User: The target is an iron-binding zinc finger CDGSH type domain-containing protein from Chlorophyta.

Target sequence: MAMSLRASLARVAAQPARVGRRSVVSVQATGVINPSVKKDLDKVVDTIKADEIEGKKGVFCRCWRSAKFPYCDGKHAAHNKETGDNVGPLIIEKP

Starting minibinder sequence: SAARLAEMRRRRAAMSAERDRLERLGPPNRAMNKVMISMSVFNYLFVEAEEARSEGERLRLLDEMDETEARLMRLFPERMAEILAQ

Structure prediction before any mutation:
Amino acid sequence: MAMSLRASLARVAAQPARVGRRSVVSVQATGVINPSVKKDLDKVVDTIKADEIEGKKGVFCRCWRSAKFPYCDGKHAAHNKETGDNVGPLIIEKP
Amino acid sequence: SAARLAEMRRRRAAMSAERDRLERLGPPNRAMNKVMISMSVFNYLFVEAEEARSEGERLRLLDEMDETEARLMRLFPERMAEILAQ
């Protein structure tokens, strides 16, 4: 149908969006997930100990745009506004 | 609650500057990780309070920001006193 124009933009899964029911070749070659964080490392890995969360929760970056990575600094909101995306942080709550 | 939000905006900016300074000192130790995590909670709550769709939600978020500031005062007292006096 018209919404199966999925592929008209991404050539893959023409209905909204994305390609839940078929794999797409990632376009990572032109748009990386991590544009700037610690690019001198082979892999960016951060370890947070659960007892370092002093209150009810900790809030961590999932947008790869935070200037304070791996901590959230709110840049996901600006990223969403600029791109139409819907990224938010990871929230870890203590019981 | 426009006045509370404006004050929290100023405090968020001061906390952001402090996180920049801490980041330049190198990888944080365990005590500083606790501070950094609580500052990130404060920052996230501010973003949510700006986007809140109801005054009740905004007030709840601002109250949680007050609680987070109190925690930061316990974790990092002399520096936070300077930030909050601004």

Advisor: All structures here are computer models, and the effects on binding are predicted from them rather than measured.

User: The first round mutates the binder with K34L, E51H and E64M. K34 lies against target E52 and salt-bridges target E54, E51 grazes target A77, and E64 pairs with target K57. Quick sanity check: gain, loss, or wash?

Advisor: A large predicted loss, so the starting design remains the current lead. The variant has no reliable modelled placement on the target. Removing the charge opposite target E54 may contribute, but the mutations' effects cannot be separated.

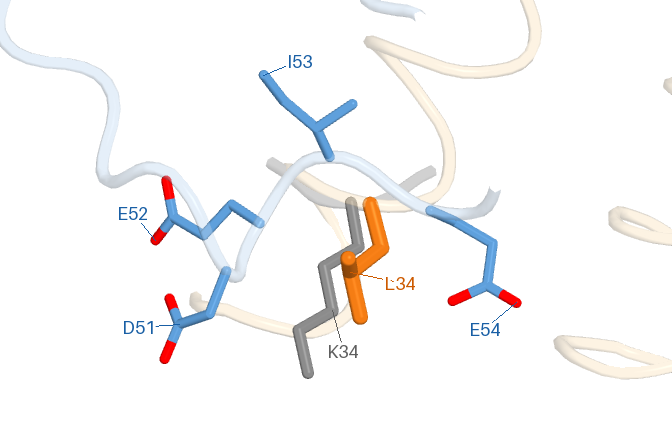
Binder K34L near target D51, E52, I53 and E54, with the old side chain gray, the new one orange and target residues blue. Here and below, any dashes link polar atoms that lie close in one sampled model; the description keeps to bonds found in a majority of the models.

User: Binder S40 hydrogen-bonds to the backbone of target V59 and rests on target Y71. How does S40L bind compared with the current lead?

Advisor: It is predicted to bind far more weakly, and no convincing complex forms. Leucine cannot supply serine's hydrogen bond and is probably too bulky this close to the target backbone.

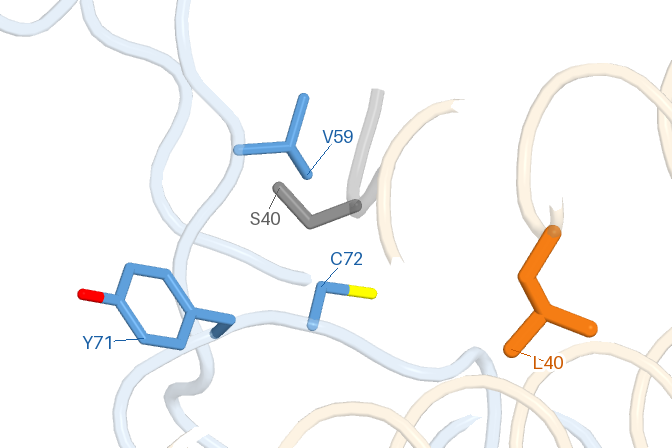
Binder S40L beside target V59, Y71 and C72.

User: Binder Y44 covers target V59, H76, P89 and I91. Tighter or looser after Y44W?

Advisor: Neither, really, by prediction, so tyrosine stays. Tryptophan covers the same residues, while binder S40 shifts its hydrogen bond from the backbone of target V59 to that of C72. This largely nonpolar patch seems to accept either aromatic ring.

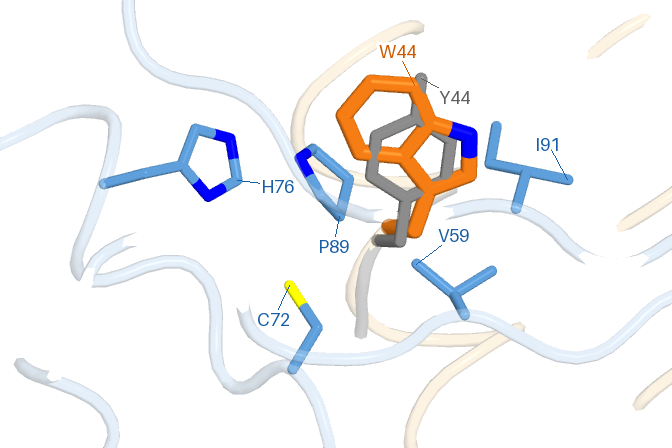
Binder Y44W with target V59, C72, H76, P89 and I91.

User: Next come R30E, N43F and V47E in binder helix 2. R30 salt-bridges target D51, N43 hydrogen-bonds to the backbone of target D73, and V47 brushes target G74 and A77. Gain, loss, or wash?

Advisor: A predicted loss. E30 touches target E52 and puts a negative charge near target D51. F43 only grazes target C72, and E47 skims target G74 and H76. Binder E23 reaches target K68, but S40 loses its bond to target V59. Repulsion and lost hydrogen bonds plausibly share the blame.

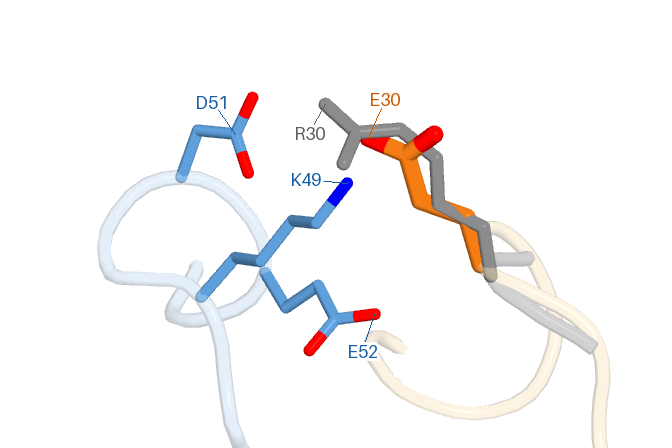
Binder R30E near target K49, D51 and E52.

User: Binder S38, also in helix 2, makes only glancing contact with target E54. How does the S38E variant compare?

Advisor: It is predicted to bind more tightly and becomes the current lead. E38 lies along target E54 and hydrogen-bonds to the backbone of target G55. Binder R30 adds a salt bridge to target E52, and S40 settles against target C72. Glutamate's length probably lets it reach a backbone group that serine cannot, outweighing the nearby negative charge.

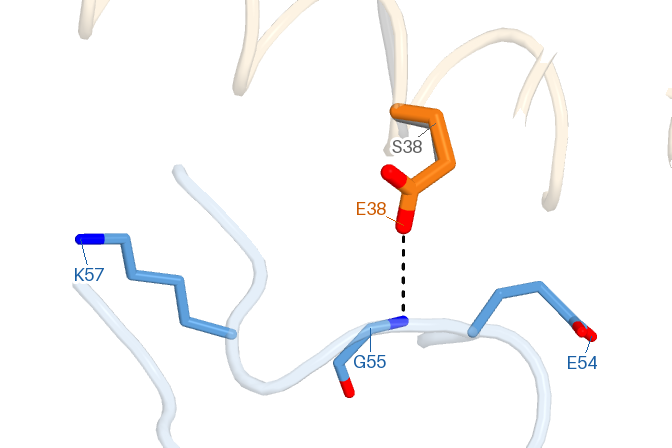
Binder S38E alongside target E54, G55 and K57.

User: With E38 in place, binder S40 bonds to the backbone of target V59 and touches target C72. Tighter or looser after S40R?

Advisor: Far looser in the prediction, with no dependable docking. Arginine can donate hydrogen bonds yet fares badly like leucine, which suggests that space is the constraint.

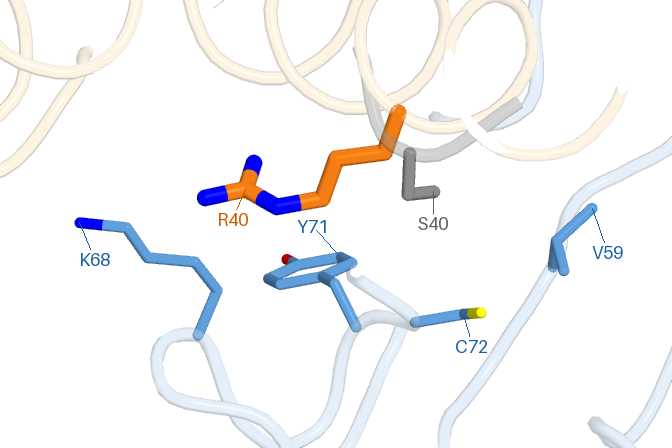
Binder S40R with target V59, K68, Y71 and C72.

User: Now the binder takes S16P, E51D and L75F. S16 brushes target K68, E51 brushes target A77, and L75 leans on target E54. Gain, loss, or wash?

Advisor: A large predicted loss, leaving no trustworthy interface to inspect. Proline lacks the backbone hydrogen that a helix needs and may distort helix 1, though the other mutations could also matter.

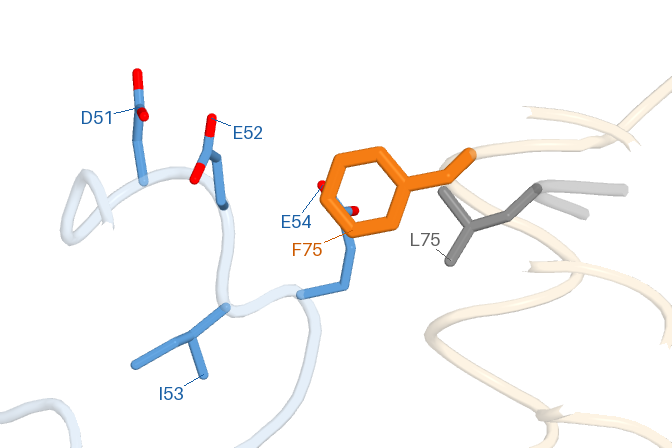
Binder L75F with target D51, E52, I53 and E54.

User: Consider S16R, E51M and E69H. Binder S16 and E51 have those same faint contacts, and E69 in helix 3 has no lasting partner on the target. How does this variant compare with the current lead?

Advisor: It is predicted to bind far more tightly, and all three mutations carry forward. R16 only skims target D73, while M51 and H69 make no steady contact, so their own contacts do not explain the gain. Elsewhere, binder E23 salt-bridges target K68, R12 regains its backbone bond to target D73, and R30 is no longer close to the like charge of target K49. Against that, binder R19 nears the charge of target K68 and N33 loses its bond to target Y71. Helix 1 may sit better overall, but no single mutation can take the credit.

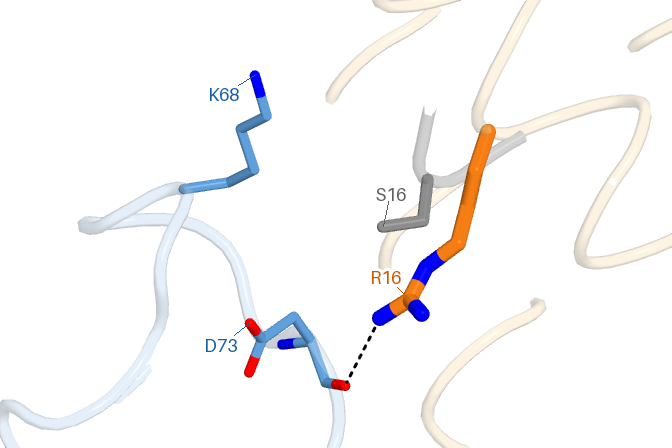
Binder S16R near target K68 and D73.

User: Binder R19 lies against target K68, although both are positive. Tighter or looser after R19L?

Advisor: Predicted binding is far looser, with no well-defined complex. The contacts do not explain this, since removing a like charge should help. Perhaps arginine's long, polar-tipped side chain helps position helix 1.

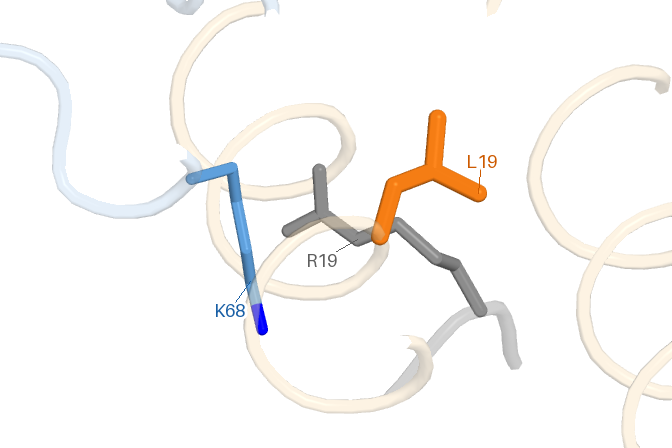
Binder R19L beside target K68.

User: This round combines V41A, N43H and R71I. Binder V41 sits on target K57, G58 and V59, N43 on target D73, and R71 on target E54 and G55. Gain, loss, or wash?

Advisor: A large computed loss, and the binder's placement becomes uncertain. Alanine may leave a gap over the target strand, and isoleucine lacks arginine's reach toward the loop, but neither effect is isolated from N43H.

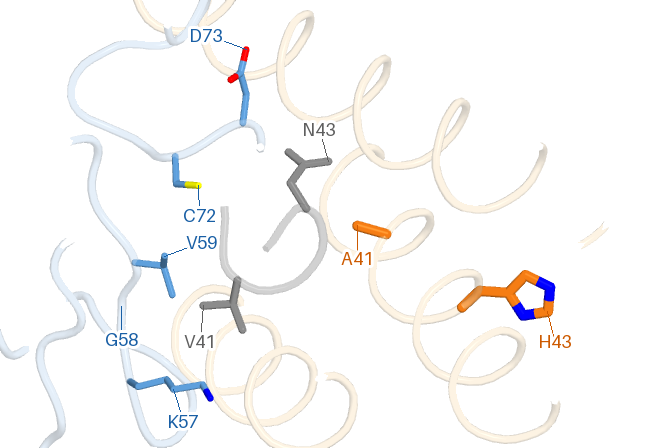
Binder V41A and N43H with target K57, G58, V59, C72 and D73.

User: Binder N33 rests against target E52 and hydrogen-bonds to it. Describe how N33Y binds relative to the current lead.

Advisor: Far more weakly, the prediction says, with no credible bound arrangement. A large ring probably cannot fit where the compact amide makes its bond.

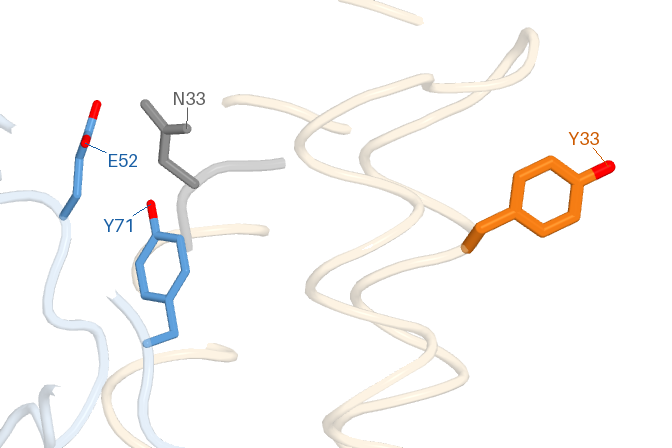
Binder N33Y near target E52 and Y71.

User: Binder E23 salt-bridges target K68, M36 lies across target K68 and Y71, and L75 meets target E54. Tighter or looser after E23G, M36Q and L75F?

Advisor: Far looser, as modelled. G23 loses the salt bridge, Q36 keeps only target Y71, and F75 still meets target E54. Binder N33 recovers its bond to target Y71, but R12 and R30 let go of target D73 and E52 respectively. A poorer hold on target K68 is a likely contributor, and glycine may also destabilize helix 1.

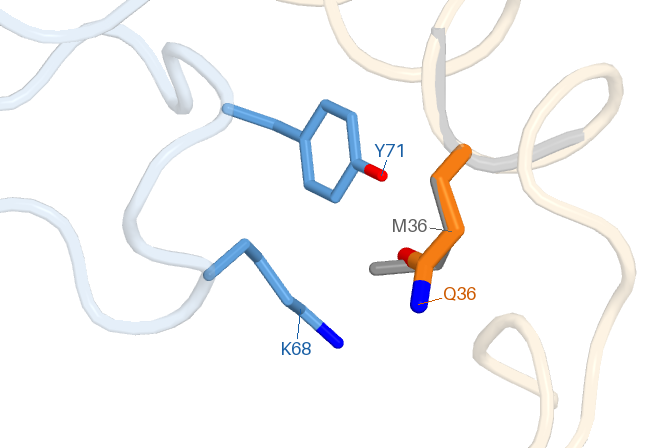
Binder M36Q beside target K68 and Y71.

User: Binder E64 in helix 3 salt-bridges target K57. Quick check on E64A: gain, loss, or wash?

Advisor: A predicted wash, so E64 stays. Alanine makes no lasting target contact, and binder V41 also loses touch with target K57. The salt bridge appears dispensable, perhaps because water satisfies these charges about as well as they satisfy each other.

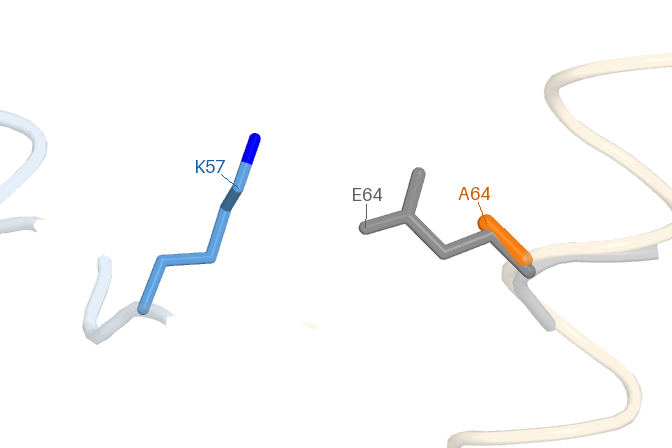
Binder E64A with target K57.

User: Take K34Q, S40T and E64L. Binder K34 touches target E52 and pairs with target E54, S40 bonds to target V59 beside Y71 and C72, and E64 pairs with target K57. How does this variant compare?

Advisor: It is expected to bind far more weakly, and its position on the target is unresolved. Since E64A is tolerated, suspicion falls more on the lost K34 charge or on threonine's extra methyl group in a tight spot.

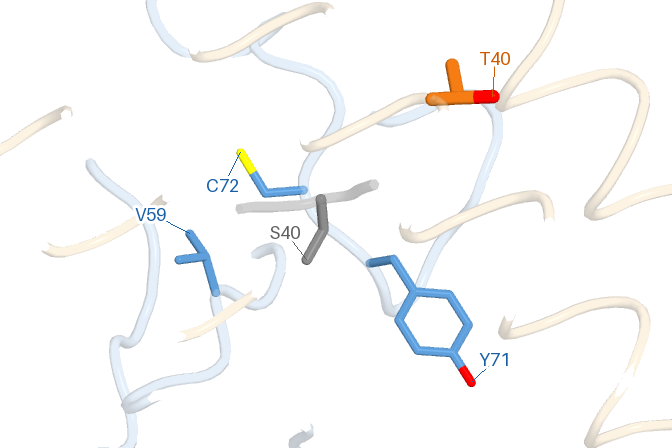
Binder S40T among target V59, Y71 and C72.

User: Binder R30 salt-bridges target D51 and E52, N33 bonds to target E52, and L75 touches target E54. Tighter or looser after R30E, N33E and L75K?

Advisor: Looser, by prediction. E30 sits near target D51 and E52, and E33 near target E52, all negative. Binder K75 and R79 form salt bridges to target E54, but K34 loses its own, and the backbone bonds made by binder R12 and E38 disappear. Repulsion and lost bonds probably outweigh the new pairings.

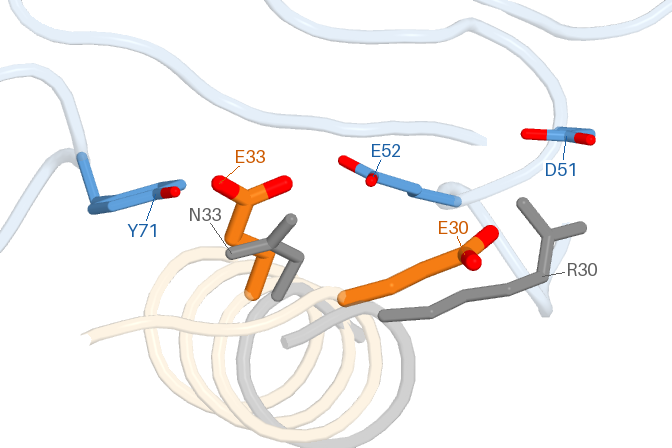
Binder R30E and N33E with target D51, E52 and Y71.

User: Next are R19E, I37F and E38D. Binder R19 lies against target K68, I37 nestles among target E52, I53, F60 and Y71, and E38 bonds to the backbone of target G55. Gain, loss, or wash?

Advisor: A large predicted loss, without a reliable bound structure. Phenylalanine may overfill the hollow, and aspartate may fall short of the backbone. R19L has already suggested that losing this arginine alone is costly.

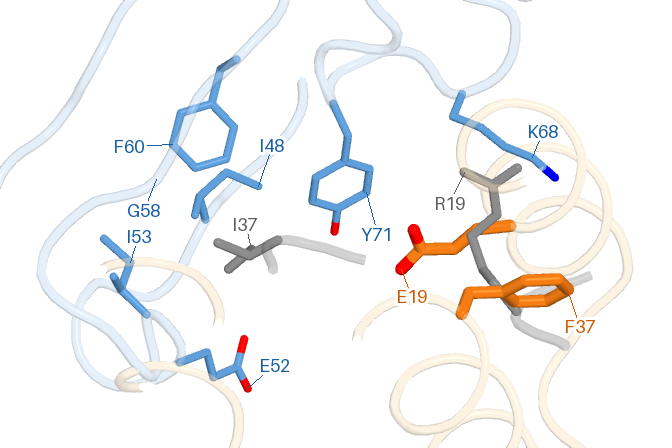
Binder I37F and R19E with target residues including I53, F60, K68 and Y71.

User: Binder E82 in helix 3 has no steady contact with the target. How does E82Q compare with the current lead?

Advisor: Predicted binding is about the same, and the mutation is not kept. Q82 also stays clear of the target, which probably explains why the charge matters little.

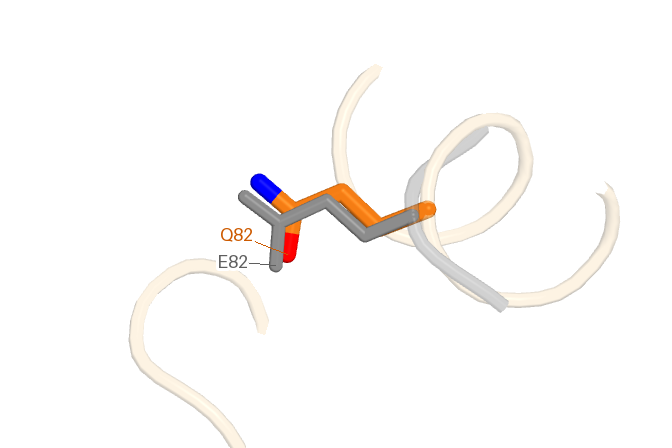
Binder E82Q, with no target residue close enough to draw.

User: Binder R16 grazes target D73, E38 bonds to target G55, and R71 rests on target E54 and G55. Tighter or looser after R16F, E38R and R71E?

Advisor: Looser in the model. F16 has no steady target contact and E71 only brushes target G55, although R38 hydrogen-bonds to the backbones of target E54 and K57. Binder L75 loses touch with target E54, and R30 loses its salt bridge to target E52. The new bonds apparently cannot make up for the other changes.

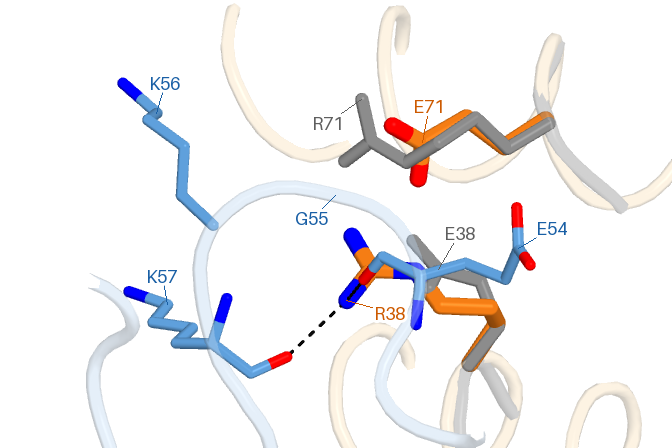
Binder E38R and R71E near target E54, G55, K56 and K57.

User: Now R19W, I37M and E38Y. Binder R19 touches target K68, I37 sits among target E52, I53, F60 and Y71, and E38 bonds to target G55. Gain, loss, or wash?

Advisor: A large predicted loss, with no clear docking arrangement. The rings may be poor substitutes for R19 and E38, and flexible methionine may fit less snugly than isoleucine, but their separate effects are unknown.

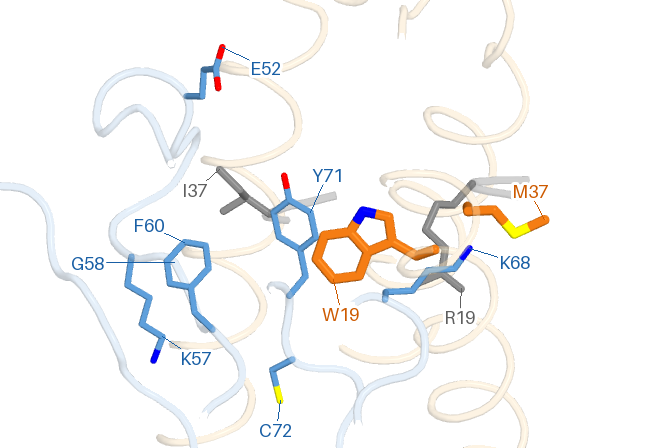
Binder I37M and R19W with target residues including E52, F60, K68 and Y71.

User: Which design comes out best overall?

Advisor: The one carrying S16R, S38E, E51M and E69H. It has a confidently modelled interface and is predicted to bind far better than the start.

Final sequence: SAARLAEMRRRRAAMRAERDRLERLGPPNRAMNKVMIEMSVFNYLFVEAEMARSEGERLRLLDEMDETHARLMRLFPERMAEILAQ

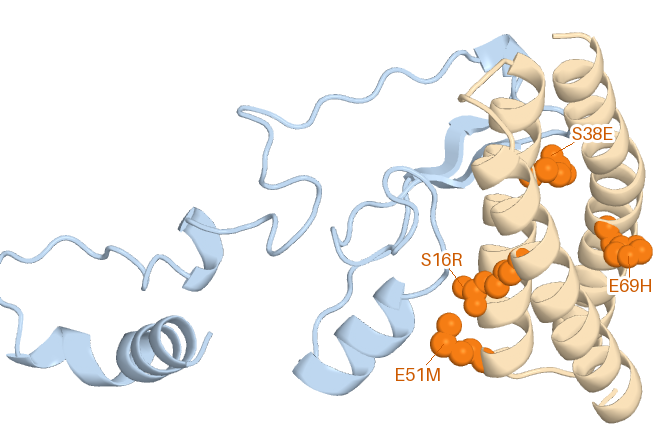
The final complex, with the target pale blue, the binder pale orange and side chains that differ from the start as orange spheres.

User: What does this target want from a binder?

Advisor: The predictions favor a close fit along binder helix 2: branched nonpolar I37 against target I53, F60 and Y71, V41 over the target's K57 to V59 strand, and tyrosine or tryptophan at binder position 44. They also favor polar side chains of suitable length, with small S40 and longer E38 reaching the target backbone, and compact N33 meeting target E52.

Around that core, the favored design sets positive R30 and K34 against target D51, E52 and E54, and surrounds target K68 with acidic D20 and E23 plus M36 and R19. R16, M51 and H69 are supported only as a group, and much of the evidence on charge also comes from combined mutations. Binder positions 64 and 82 can each lose their charge at little predicted cost.

The predictions argue against bulk at binder positions 33 and 40, replacing R19, and acids facing target D51 and E52. Less directly, they also discourage proline or glycine within helix 1.